# Side-chain replacements in a minibinder against an Imm-5-like domain-containing protein

The starting design was a 63-residue, three-helix minibinder set against an Imm-5-like domain-containing protein.

Target: MTRRKIKLLDSDDLRNQLDSYYQVASQETCARFGRDLVEHLIELTGSKVGQEPDIEAGWAVSQACLAGQTRMHDVRQAGFKIHALAKQAENPLEQALLRVIGHAVATAHMKEHAMVASDYAIKLINLAYPDDLATVQKERQWQLDWWQDKTNYDRT

Starting binder: EVTIEEVADYFGLDDGEVDDAIELAEKEISKASDSPDEKDKKEFFKQALKKLKEIKKKREEEN

The two are predicted to dock like this:
Amino acid sequence: MTRRKIKLLDSDDLRNQLDSYYQVASQETCARFGRDLVEHLIELTGSKVGQEPDIEAGWAVSQACLAGQTRMHDVRQAGFKIHALAKQAENPLEQALLRVIGHAVATAHMKEHAMVASDYAIKLINLAYPDDLATVQKERQWQLDWWQDKTNYDRT
Amino acid sequence: EVTIEEVADYFGLDDGEVDDAIELAEKEISKASDSPDEKDKKEFFKQALKKLKEIKKKREEEN
Repeated sequence: MTRRKIKLLDSDDLRNQLDSYYQVASQETCARFGRDLVEHLIELTGSKVGQEPDIEAGWAVSQACLAGQTRMHDVRQAGFKIHALAKQAENPLEQALLRVIGHAVATAHMKEHAMVASDYAIKLINLAYPDDLATVQKERQWQLDWWQDKTNYDRT
Repeated sequence: EVTIEEVADYFGLDDGEVDDAIELAEKEISKASDSPDEKDKKEFFKQALKKLKEIKKKREEEN
């Protein structure tokens, strides 16, 4: 069971269910989850942060790592650059999204980042929709549905 | 060499979560083999563990 590292208004039941899929998933599958989670949140928020050069470079390094073409160190550095953008963010919603992106990119070298990214997605929901457990449950259900759809595991 | 800020960012820390990150780092160090593929990961988590302990000590001094 993956312990939550940030304080959230959350659905423990839904989180525990998706965690069971994460625990047995490959690093590549977890990286796909992180990438799809970021796309989902960008669509939800209308954010343009995905166009930042350090973010596009981070996805390129992440993909290269999964293909065996670069080292874990390079992916960690890409993630650190994205977290540096998060520290400079103008508002808390953008900051939370950038934290999701930084951890999603880092998942290529260590799958544990996928659950941190999923938790920061809930942080974003908590900030955008204060005290709204129904919206939290909707987001966690989206995450669970992703893991339950095995066609997401085999995309090449 | 990793910085304290980079370690905090890597683990997604807020003020209350250092012990969980320490446990993860210790687990990764013990789990990692000495094979070439695992050597870089092991070295990173050793450096991270040092910084995590520094963060913990600083927080204890503030209390």

On the binder's first helix, E5 and D9 formed salt bridges with the target's K87, while Y10 lay among target residues R76, F80, H109, M110 and H113. The second helix offered D20 and E23 to the target's R3, and the third met its M72, R76 and M110.

All structures and outcomes here were computed, and none was checked by experiment. Each mutant was compared with the baseline, the best design up to that point.

## Y to F at position 10

Y to F at position 10, within the binding region, was predicted to disfavor binding. Tyrosine had hydrogen-bonded to the target's H113. Phenylalanine lacks the hydroxyl, which may explain why the mutant could not be placed reliably.

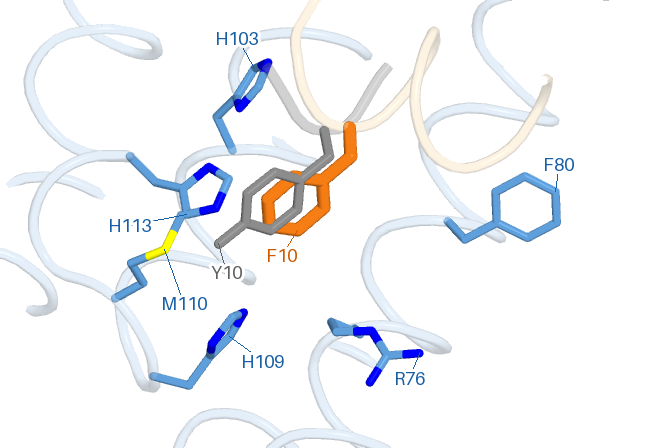
Y to F at position 10 near target R76, F80 and H113, with the old side chain gray, the new one orange and target residues blue. Only one of the repeated predictions is pictured each time, with dashes for its possible hydrogen bonds; the text counts only contacts that most of the models share.

## E to Y at position 6, F to L at position 45

The mutant with E to Y at position 6 and F to L at position 45 lost much of its predicted affinity. E6 had rested against the target's F80, and F45 against its M110. With no dependable model, added bulk at one site could not be separated from lost bulk at the other.

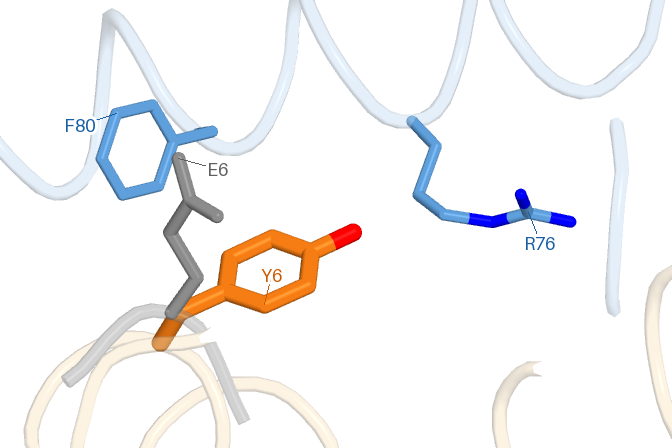
E to Y at position 6 near target R76 and F80.

## I to D at position 4, G to Y at position 16

Against the target, I to D at position 4 with G to Y at position 16 made for a better predicted binder. Neither original residue had held a steady contact, nor did D4. In the loop, however, Y16 packed against target T2, R4, V116 and D119 and hydrogen-bonded to D119, while neighboring D15 engaged the target's Y120. Tyrosine was the likelier contributor, though untested alone. Both replacements entered the baseline.

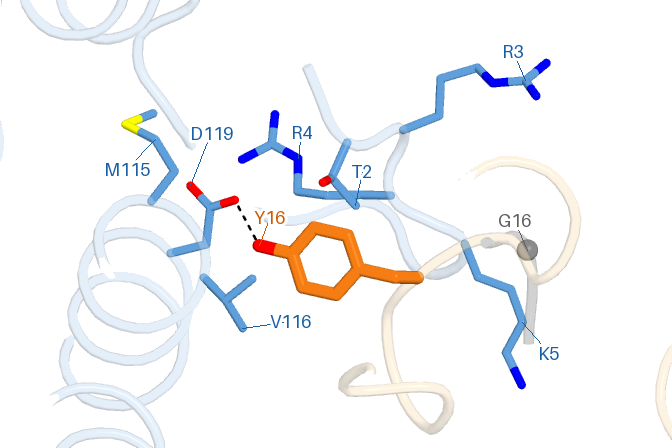
G to Y at position 16 near target R4, V116 and D119, with the old binder laid onto the new pose.

## E to Y at position 17, D to H at position 40

With E to Y at position 17 and D to H at position 40, predicted affinity decreased sharply, and the pose became uncertain. E17 had lain against target R3 and K5, and D40 had formed a salt bridge with target R76. Both replacements removed negative charge beside basic residues, a plausible cost.

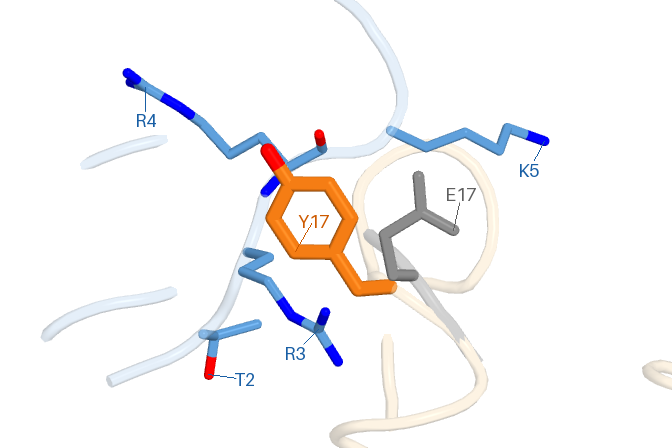
E to Y at position 17 near target R3 and K5, with the mutant laid onto the earlier pose.

## E to Q at position 6, L to F at position 24

E to Q at position 6 with L to F at position 24 favored binding in the model. Glutamine kept the contact with target F80. Phenylalanine retained leucine's contacts with target M110 and E112 and also reached M1, perhaps because its ring offered a broader nonpolar surface. Although binder K41 lost contact with target M72, this mutant became the baseline.

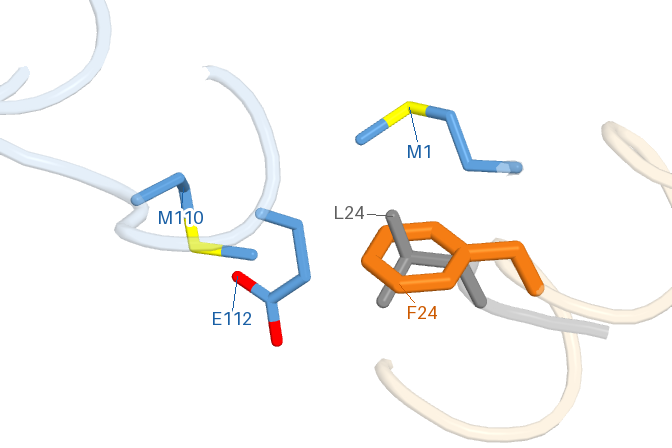
L to F at position 24 near target M1, M110 and E112.

## D to S at position 9, F to L at position 45

The mutant carrying D to S at position 9 and F to L at position 45 lost considerable predicted affinity and had no reliable pose. Serine could not reproduce aspartate's salt bridges to target K87 and R99, and leucine offered M110 less surface. Either change might have been responsible.

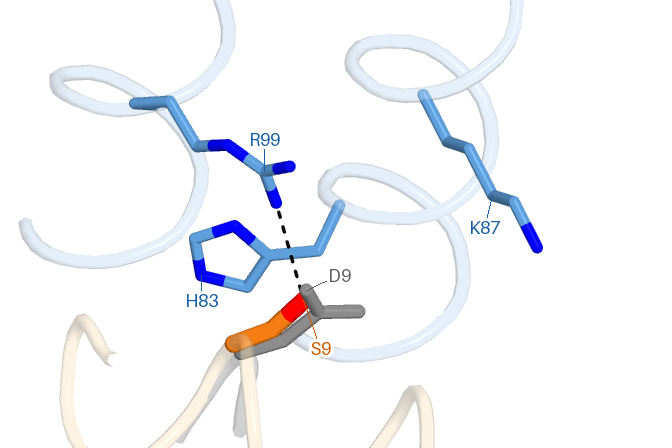
D to S at position 9 near target H83, K87 and R99.

## D to E at position 9, K to L at position 41

D to E at position 9 with K to L at position 41 made for a far worse predicted binder, with no trustworthy placement. K41 had only grazed target M110. Glutamate preserved the charge at position 9, but its extra methylene may have fitted poorly among target H83, K87 and R99.

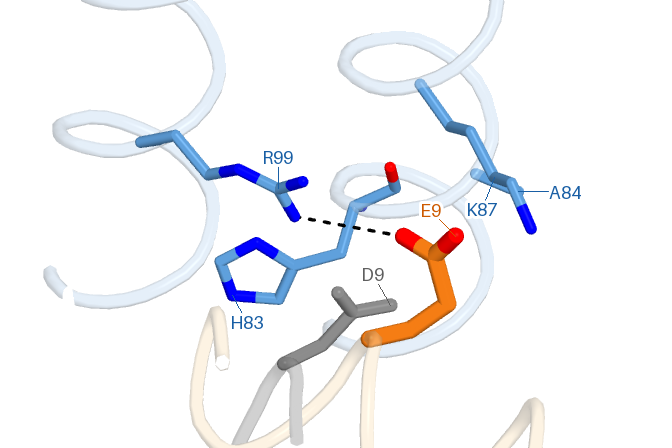
D to E at position 9 near target H83, K87 and R99.

## Y to K at position 16, D to Y at position 20

After Y to K at position 16 and D to Y at position 20, computed affinity fell steeply, leaving the pose unresolved. The pair removed the ring lying on target V116 and the acid beside target R3. It also added positive charge near an already basic stretch of the target.

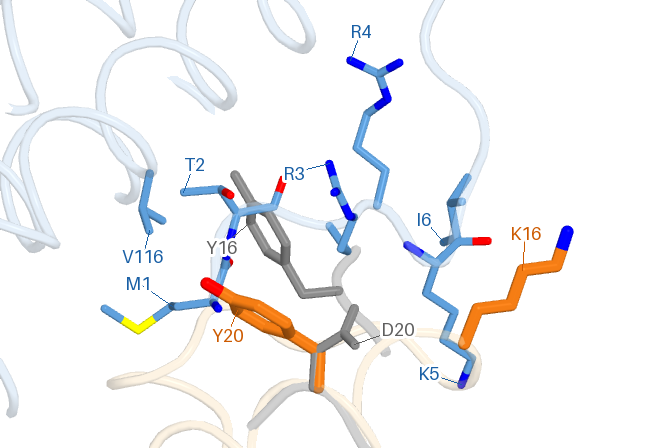
Y to K at position 16 and D to Y at position 20 near target R3, R4 and V116, with the mutant laid onto the earlier pose.

## D to E at position 9, R to L at position 59

D to E at position 9 with R to L at position 59 was predicted to disfavor binding strongly. Removing R59 should have relieved repulsion from target K5, yet no convincing complex emerged. The recurrence of E9 suggested that side-chain length mattered there, although it was never tested alone.

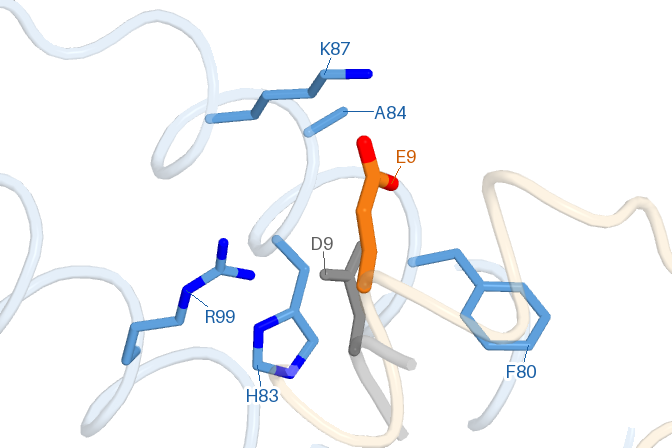
D to E at position 9 near target F80, H83, K87 and R99.

## D to Y at position 20, F to I at position 44

The mutant with D to Y at position 20 and F to I at position 44 lost much of its computed affinity and could not be positioned confidently. D20 had contacted target R3, and F44 target R76. Arginine pairs well with both carboxylates and aromatic faces, and this mutant gave up one of each.

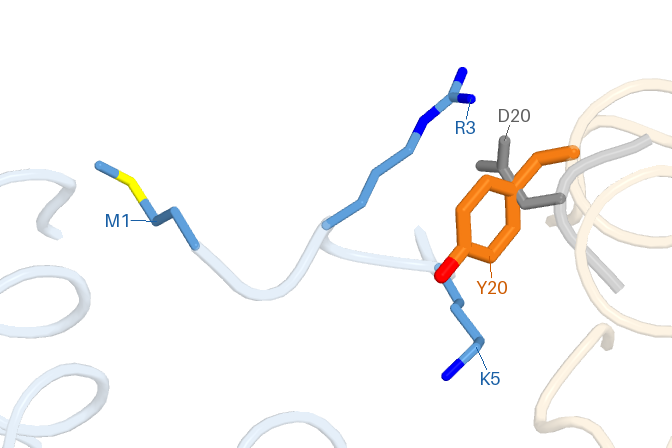
D to Y at position 20 near target M1, R3 and K5.

## Y to F at position 10, on the updated baseline

Y to F at position 10 again made for a worse predicted binder. This time the ring remained against target R76, F80 and H113, but the hydrogen bonds to H109 and H113 vanished, as did binder D14's salt bridge to target R99. Packing alone apparently could not substitute for the hydroxyl.

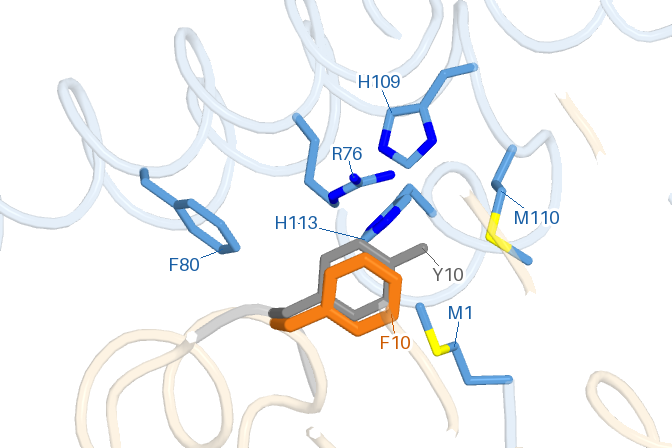
Y to F at position 10 near target F80, H109 and H113.

## L to Q at position 13, F to R at position 24

With L to Q at position 13 and F to R at position 24, modelled affinity decreased greatly, and no pose was dependable. L13 had merely brushed target K5. Arginine might have paired with target E112, but probably suited the neighboring M1 and M110 poorly.

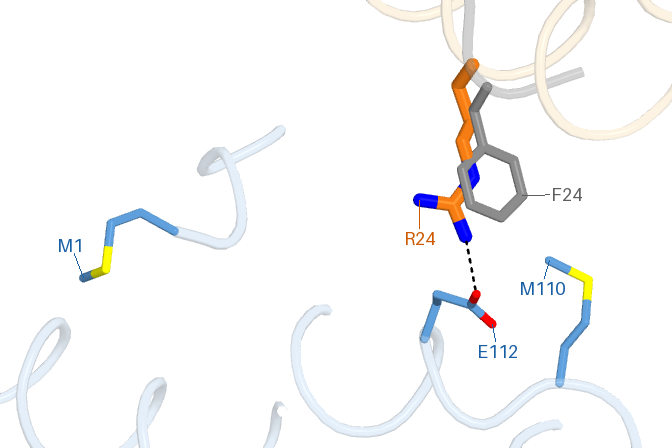
F to R at position 24 near target M1, M110 and E112.

## D to Y at position 14, F to I at position 24

D to Y at position 14 with F to I at position 24 strongly disfavored binding in the model, which gave no firm placement. Tyrosine removed the charge that had paired with target R99, while the smaller, branched isoleucine may have covered the target's methionines less fully.

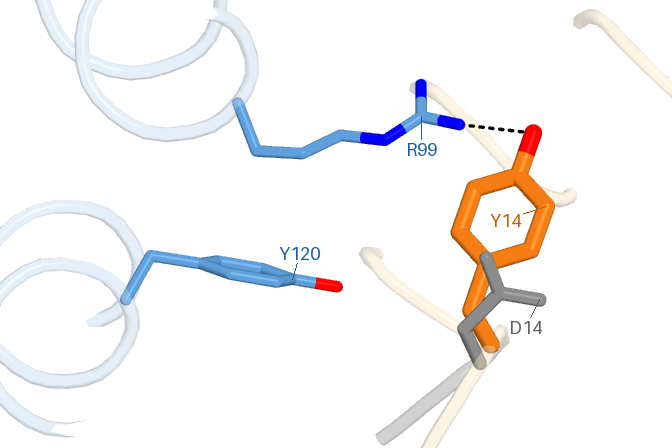
D to Y at position 14 near target R99 and Y120.

## D to S at position 20, F to M at position 24

The mutant with D to S at position 20 and F to M at position 24 lost substantial predicted affinity, along with a credible pose. Methionine stayed nonpolar but lacked the ring, and serine left target R3 with less nearby negative charge. Their effects could not be separated.

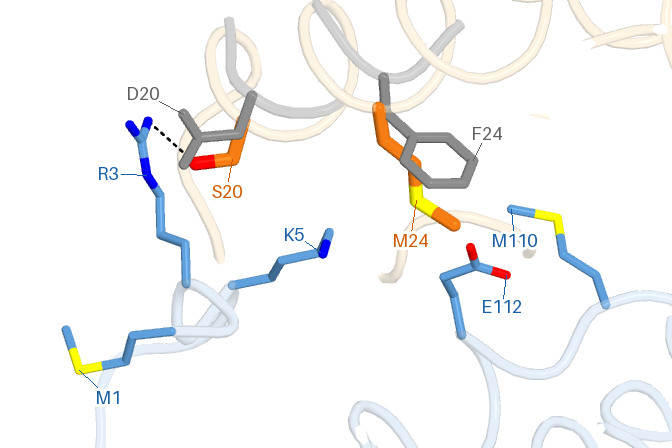
F to M at position 24 and D to S at position 20 near target M1, R3 and M110.

## Y to R at position 16, E to D at position 28

Y to R at position 16 with E to D at position 28 made for a much worse predicted binder of uncertain placement. Arginine, like lysine, might have been repelled by target R3 and R4 despite nearby D119. Aspartate kept the like charge near target E112 while shortening a side chain that had touched M110.

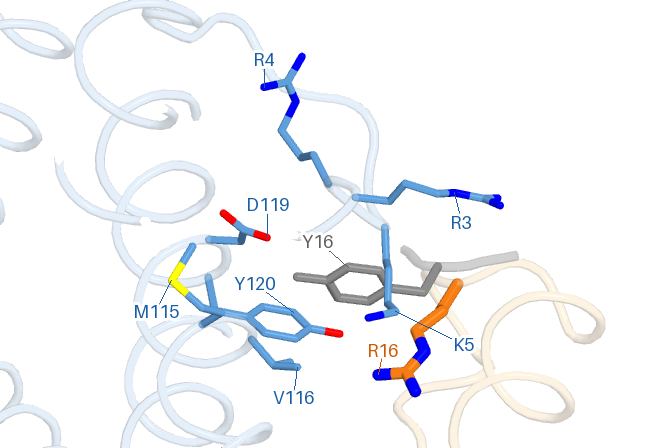
Y to R at position 16 near target R3, R4, V116 and D119.

## D to E at position 15

With D to E at position 15, predicted affinity increased. Glutamate kept the packing on target Y120 and the salt bridge to K123, but lost aspartate's hydrogen bond to Y120 and backbone bonds to target K5 and I6. Meanwhile, binder D14 left target R99 to engage Y120 and K123. The benefit may have come from this loop rearrangement, and the replacement was kept.

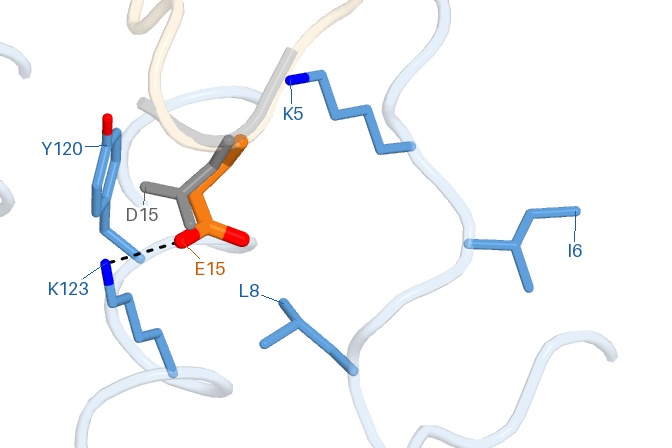
D to E at position 15 near target K5, Y120 and K123.

## The resulting design

The best design combined D4, Q6, E15, Y16 and F24. Its interface was modelled with confidence, and its predicted binding was far better than the starting design's.

Final binder: EVTDEQVADYFGLDEYEVDDAIEFAEKEISKASDSPDEKDKKEFFKQALKKLKEIKKKREEEN

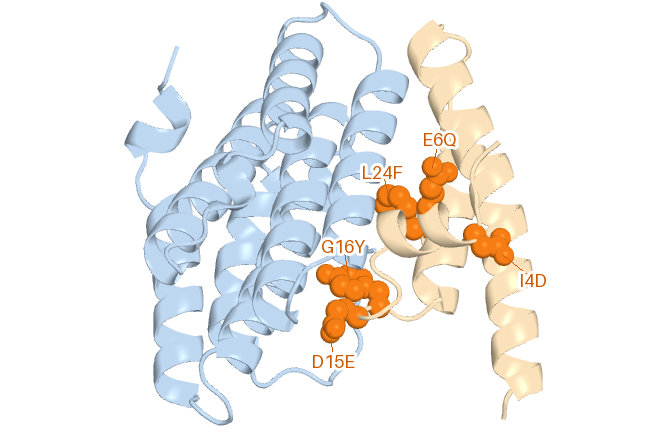
The final complex, with the target pale blue, the binder pale orange and side chains that differ from the start as orange spheres.

## What the predictions favor

The predictions favored acidic binder residues facing the target's basic ones: E5 at K87, D9 at R99, D14 and E15 at K123, D20 and E23 at R3, and D40 at R76. Length appeared to matter, with aspartate preferred at position 9 and glutamate at 15.

Aromatic residues supplied much of the packing. Tyrosine suited position 10, bonding to target H109 and H113, and position 16, spanning V116 and D119. Phenylalanine suited position 24 beside the target's methionines, while F44 and F45 covered its R76, F80 and M110.

The predictions argued against removing the hydroxyl at position 10. More tentatively, since these changes came in pairs, they argued against positive charge at 16 or 24, exchanging interface rings for aliphatic chains, and neutralizing the acids at 9, 14, 17, 20 or 40.